A lone tyrosine, carried on a loop, stands out in this largely helical site on vertebrate Protein S100. The surface around it mixes nonpolar side chains with acidic and basic ones.

The target sequence: MASQLESAMESLIRVFHNYSCQEGDKYKLSNVELKSLLQNELGDFLGSKDPLLVEKIMNDLDKDHDGEVDFKEFVILVATLTVACNDSNMLCRGIGEGM

The starting design, a helical minibinder of 83 residues: NLFWDSLSPRERRFLAAFYSPEDRRRYFGPIMDGAQMFRQLLNFKRRFKRRNPGASFSDTVMALLRFGRIYMRAMEAQRAALQ

The predicted pose of the binder on its target:
């Protein structure tokens, strides 16, 4: 029986592979795949904070990357977003309707 | 301090704005690992917001992203140096 944390980790891995397996290196996200992941999985939340945030993230990653994001870099991105949300006005829409 | 010594001058200038020499010993010990990463991100966010109380969510995300990437690169460099 998987704990909530184990289920979250499985979902994170699954989401990464759903997008990384579409083209090119199946174990890395291209810029196109990463942008699609952010827009499809987090687009409502990120857009509500800053309609340009996805583009800001993509531009920053382009400056410091070879154009592909491995799972380790993806985890860093998720961790930064999680920590940025860790206060009273953070991401609560995903914990059921109304809260 | 093996972590701090592995930083580039640009990375060092970025982090020095948020961490005093004493903080560097306290929060960036001789061996850094991934198990501490979430704690370090929370600590950096606190320091960033203290220095930038008007920072937007997006500003905070971009700063945290930069910190996290520096942390991971330095941790891997530290691990390689210990081999």
């Amino acid at each position: 029986m998987a704990s909530q944390l184990e289920s979250a980790m499985e979902s994170l891995i699954r989401v990464f592979h759903n997008y990384s397996c579409q083209e090119g290196d199946k174990y890395k996200l291209s810029n196109v795949e990463l942008k699609s992941l952010l827009q499809n999985e987090l687009g409502d939340f990120l857009g509500s904070k800053d309609p340009l945030l996805v583009e800001k993230i993509m531009n920053d990653l382009d400056k410091d990357h070879d154009g592909e994001v491995d799972f380790k870099e993806f985890v860093i991105l998720v961790a930064t977003l999680t920590v940025a949300c860790n206060d009273s006005n953070m991401l609560c829409r995903g914990i059921g309707e109304g809260m | 301090n093996l972590f701090w010594d592995s930083l580039s001058p640009r990375e060092r200038r970025f982090l020095a704005a948020f961490y005093s020499p004493e903080d560097r010993r306290r929060y960036f010990g001789p061996i850094m690992d991934g198990a501490q990463m979430f704690r370090q991100l929370l600590n950096f966010k606190r320091r960033f917001k203290r220095r930038n109380p008007g920072a937007s969510f997006s500003d905070t995300v971009m700063a945290l992203l930069r910190f996290g990437r520096i942390y991971m690169r330095a941790m891997e460099a530290q691990r390689a140096a210990l081999q």

All the structures and binding outcomes described here come from computation, and none has been measured.

The first candidate swaps F18L in binder helix 2 and G34V in helix 3. The starting design cannot be placed reliably on the target, so the old residues have no contacts to describe. Predicted affinity increases, and this becomes the running best. Neither new residue touches the target consistently at this stage. Replacing a flexible glycine may steady helix 3, but the two effects cannot be separated.

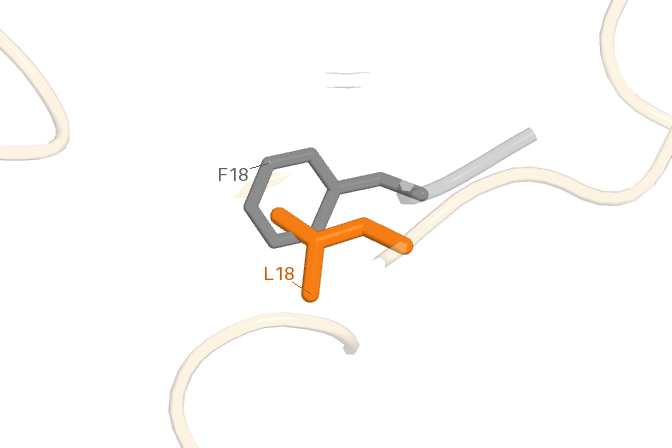
Binder swap F18L, with no target residue near enough to draw; close-ups show old side chains gray, new ones orange and target residues blue. The close-ups each come from a single predicted structure, whose polar contacts are dashed; the text goes by what most predictions agree on, which may be fewer bonds.

Next comes K45H in helix 3, where the lysine lies against target V83 and A84 and hydrogen-bonds to their backbone. Computed binding goes down, and K45 stays. The candidate has no dependable placement, perhaps because histidine lacks the reach and flexibility of lysine.

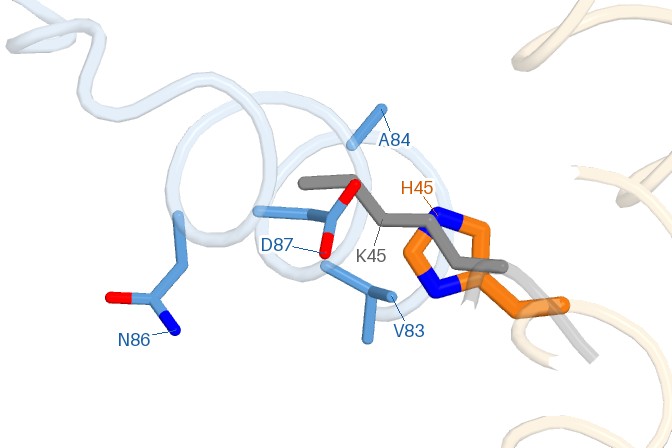
K45H beside target V83, A84, N86 and D87.

In helix 4, F57G is paired with L64E. Binder F57 nestles among target F45, K49, L53, A84 and C85, while L64 rests on target T80, V83 and A84. The pair is predicted to be very damaging. No clear binding position remains. Removing a large ring and putting a charge against a mostly nonpolar patch could each be responsible.

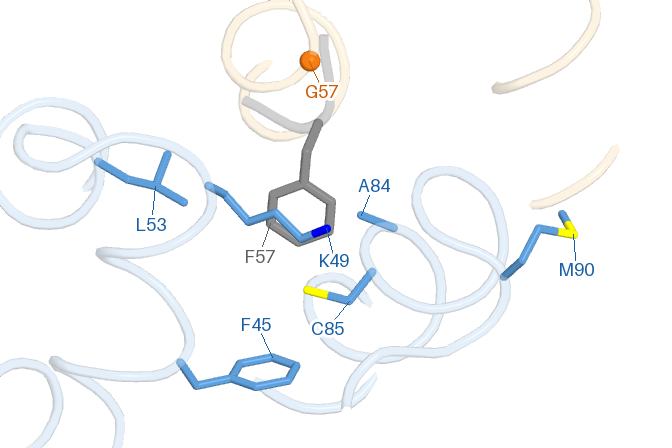
F57G among target F45, K49, L53, A84 and C85.

The same two packing residues are then swapped as F57M and L64F. This candidate is predicted to bind far worse than the running best. It too fails to settle on the target. Both replacements are hydrophobic, which suggests that shape matters at one or both positions.

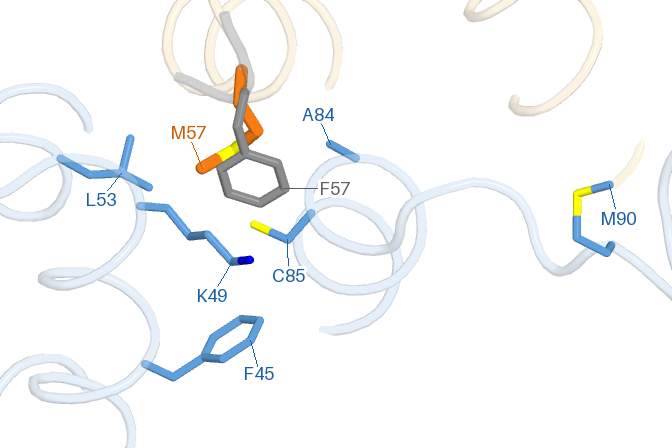
F57M among target F45, K49, L53, A84 and C85.

K45M revisits the lysine at target V83 and A84, alongside M72I in helix 4, where the methionine touches target K72 and I76. Predicted affinity decreases, and the binder's placement becomes uncertain. Methionine at 45 cannot donate the lysine's hydrogen bonds, and isoleucine at 72 is shorter and branched, so either swap may contribute.

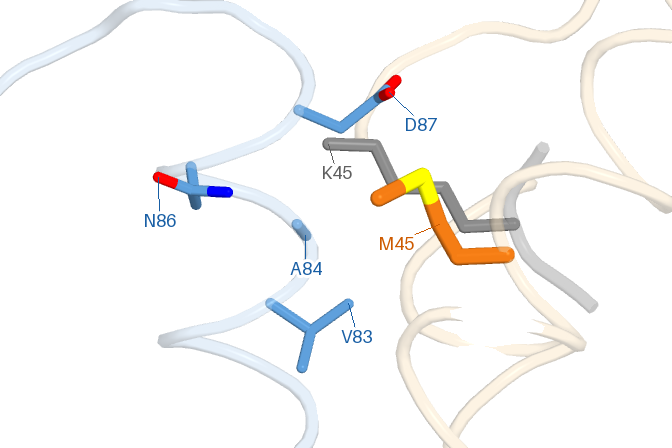
K45M beside target V83, A84, N86 and D87.

F14L changes a helix 2 residue that has no persistent contact with the target. Computed binding goes up, and the swap is kept. The leucine makes no lasting contact either, but binder F38 now meets target T82, while binder L65 leaves target I57. A small repacking of the binder may account for the gain.

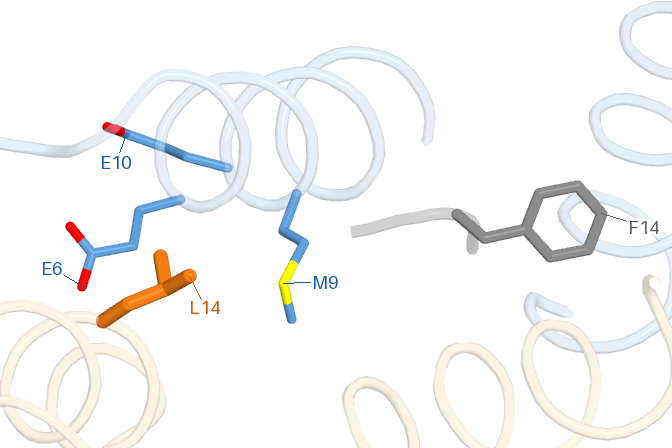
F14L near target E6, M9 and E10, with the old binder laid onto the new pose.

S58E and R69Q alter two polar residues of helix 4. S58 touches and hydrogen-bonds to target D50. R69 forms salt bridges with target D60, D64 and E73, bonds to the D60 backbone, and leans on L61 and D64. Predicted affinity decreases sharply, leaving no trustworthy complex to inspect. A glutamate at 58 would plausibly repel D50, and glutamine at 69 gives up the salt bridges while offering little nonpolar surface in return.

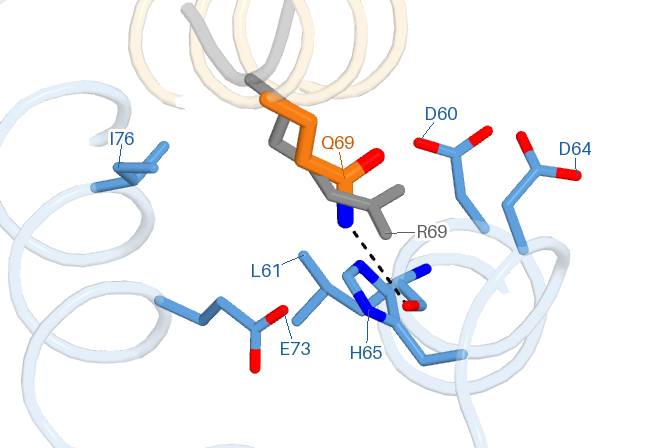
R69Q facing target D60, L61, D64 and E73.

Another candidate combines S6N in helix 1, at a position without regular target contact, and P30A in helix 3, where the proline sits against target F71 and K72. It is predicted to bind better and becomes the running best. A30 keeps both neighbours. Binder D23 gains packing and a hydrogen bond with the loop tyrosine, target Y27, while binder R69 loses its bond to the target D60 backbone. Alanine generally suits a helix better than proline, though N6 may share the credit.

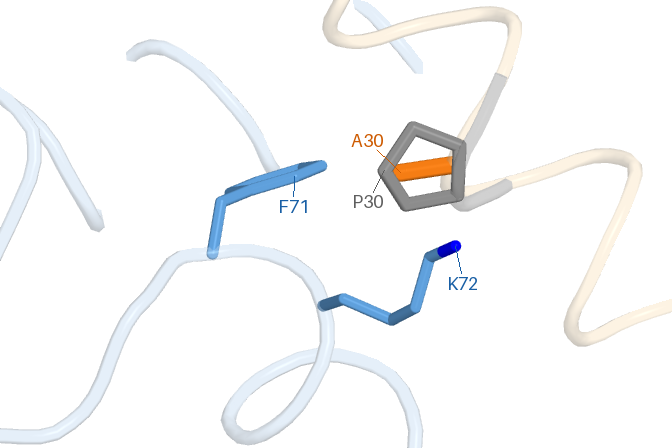
P30A against target F71 and K72.

V34I in helix 3 comes with E76Q in helix 4. By now binder V34 contacts target V75 and I76, and binder E76 forms a salt bridge with target K72. Together the swaps are predicted to be harmful. I34 retains only V75, and Q76 just grazes K72. Binder Y27 and F28 also lose target H17 and M9, respectively, although R69 regains its backbone bond. The lost charge pair, or extra bulk nudging helix 3, could explain the decline.

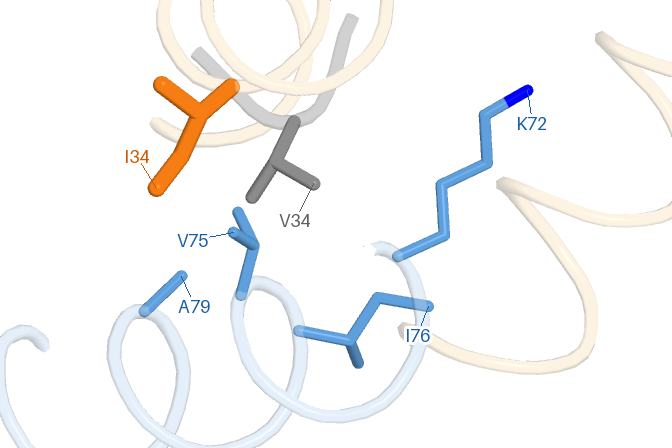
V34I near target K72, V75, I76 and A79.

D23E lengthens the helix 3 aspartate that hydrogen-bonds to target Y27. Computed binding goes down. E23 nevertheless keeps that bond and adds a salt bridge to target K26. Elsewhere, target M9 trades binder F28 for F3, and binder E11 approaches the like-charged target E6. These distant changes may outweigh the new salt bridge.

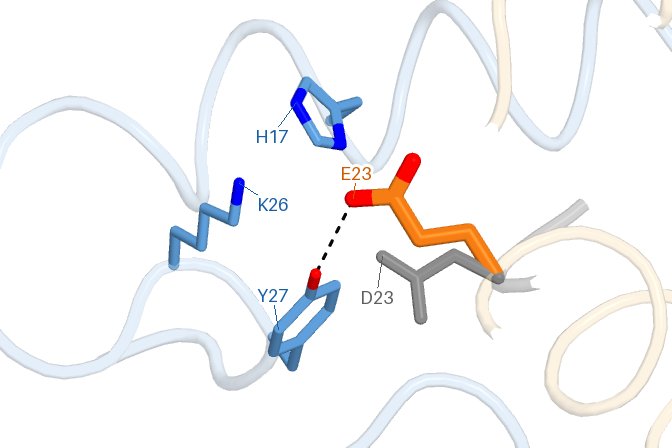
D23E beside target H17, K26 and Y27.

Further along helix 3, I31M replaces a side chain lying on target M9, I13 and F71. The swap is predicted to be tolerated, with no clear gain, so the running best keeps I31. Methionine reaches the same residues, suggesting that this nonpolar patch allows some variation in shape.

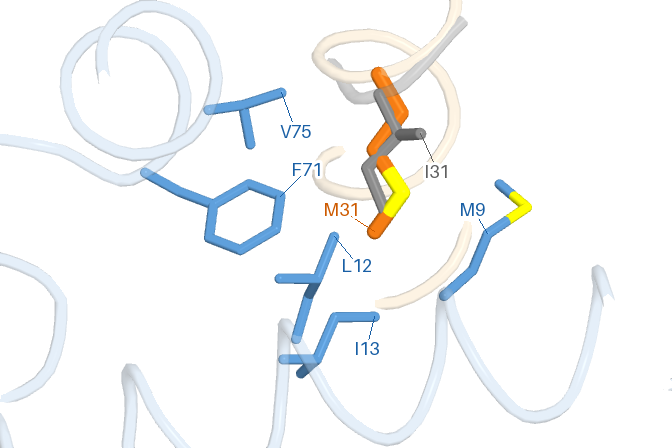
I31M against target M9, L12, I13, F71 and V75.

V34Y and F57I change the valine on target V75 and I76 and the ring lodged beside target F45 and L53. Computed binding goes down steeply. The binder shifts: Y34 meets target V75 and A79, I57 holds only target K49, and binder I31 and F38 lose target F71 and A79, respectively. Tyrosine may be too bulky at 34, and isoleucine probably cannot fill the space the ring occupied.

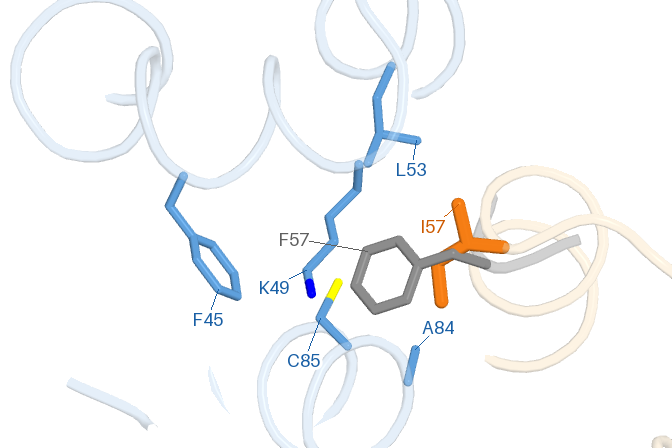
F57I among target F45, K49, L53, A84 and C85.

Back in helix 4, R69F is joined by R73K. R69 pairs with target D60, D64 and E73 and touches L61, while R73 also pairs with D64. Predicted affinity is essentially unchanged, and both arginines stay in the running best. F69 lies against target L61, E73 and I76, K73 has no stable partner, and binder M37 loses target I76. Packing by the ring may make up for the missing salt bridges.

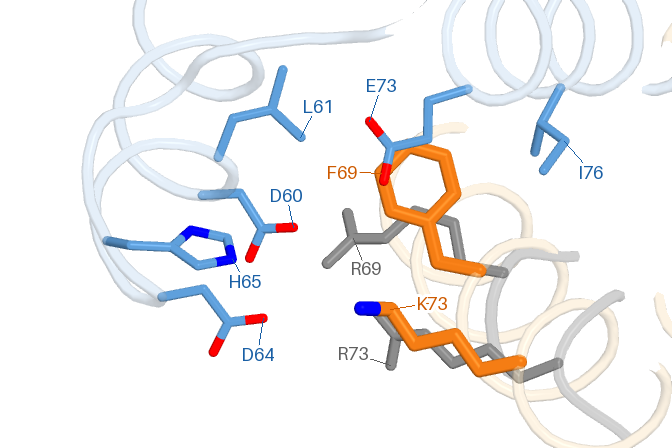
R69F and R73K facing target D60, L61, D64, E73 and I76.

D23E returns, now with Y27F in helix 3. Binder D23 bonds to the target's loop tyrosine, while the binder's own Y27 touches target I13, H17, Y27 and F71 and hydrogen-bonds to H17. The candidate is predicted to bind worse. The binder moves, neither new residue holds a contact, and binder F28 and A30 lose packing. The tyrosine hydroxyl may help position this helix, but D23E is unfavourable by itself, so the cost of Y27F is unclear.

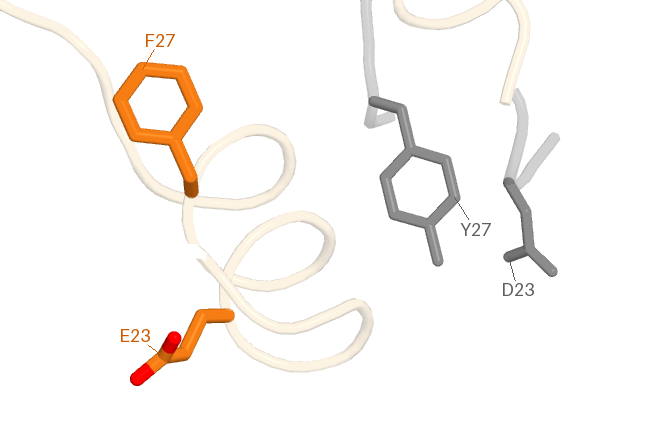
Y27F and D23E, with the old binder laid onto the new pose and no target residue near enough to draw.

I70E puts a charge at a helix 4 position that makes no sustained contact with the target. It is predicted to be advantageous and is carried forward. E70 also stays clear of the target, so contacts do not explain the result. Glutamate may simply suit an exposed helical surface better than isoleucine.

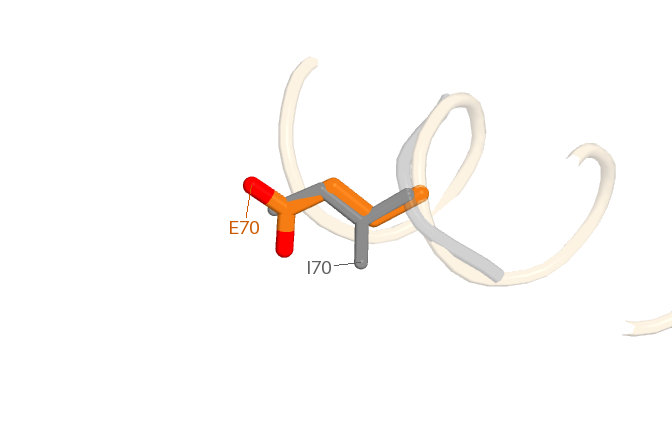
I70E, with no target residue near enough to draw.

A30P and L41E both fall in helix 3, where A30 touches target F71 and K72 and L41 covers target A79 and V83. Predicted affinity decreases greatly. P30 keeps only K72, while E41 touches V83 and hydrogen-bonds to target T80. Among other shifts, binder L64 loses T80 and binder R24 loses its salt bridge to target E10. Burying a carboxylate probably costs more than a hydrogen bond repays, and proline may add to the penalty.

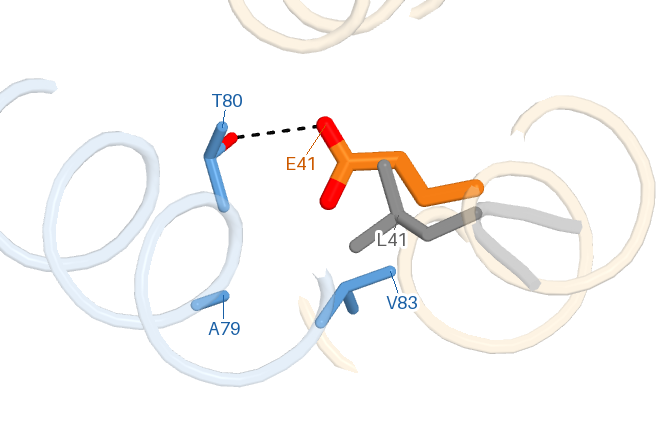
L41E against target A79, T80 and V83.

The best design overall carries S6N, F14L, F18L, P30A, G34V and I70E, and is predicted to bind far better than the start, with a well-defined modelled interface. In that complex, binder L14 and L18 do reach the target, at C21 and H17.

Its sequence: NLFWDNLSPRERRLLAALYSPEDRRRYFGAIMDVAQMFRQLLNFKRRFKRRNPGASFSDTVMALLRFGREYMRAMEAQRAALQ

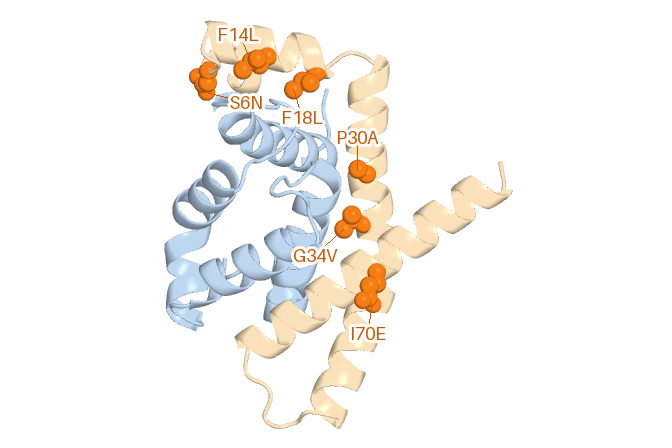
The final complex, with the target pale blue, the binder pale orange and side chains that differ from the start as orange spheres.

Against this target, the predictions favor a nonpolar face carried by binder helices 3 and 4. It has phenylalanine at 57 for the pocket around target F45 and L53, and leucines at 41 and 64 around target V83. Compact side chains suit 30 and 34, beside target F71 and V75, while 31 accepts isoleucine or methionine. Several of these preferences rest on paired swaps and remain tentative.

Around that face, the favored polar residues are lysine at 45 for the target V83 backbone and D87, serine at 58 for target D50, aspartate at 23, and glutamate at 76 opposite target K72. Tyrosine is the safer choice at 27. Position 69 appears to work either through arginine salt bridges or through aromatic packing. The predictions argue against acids on the nonpolar face or beside target D50, against replacing F57, and against enlarging V34. They also reward attention to positions outside the interface, as glutamate at 70 shows.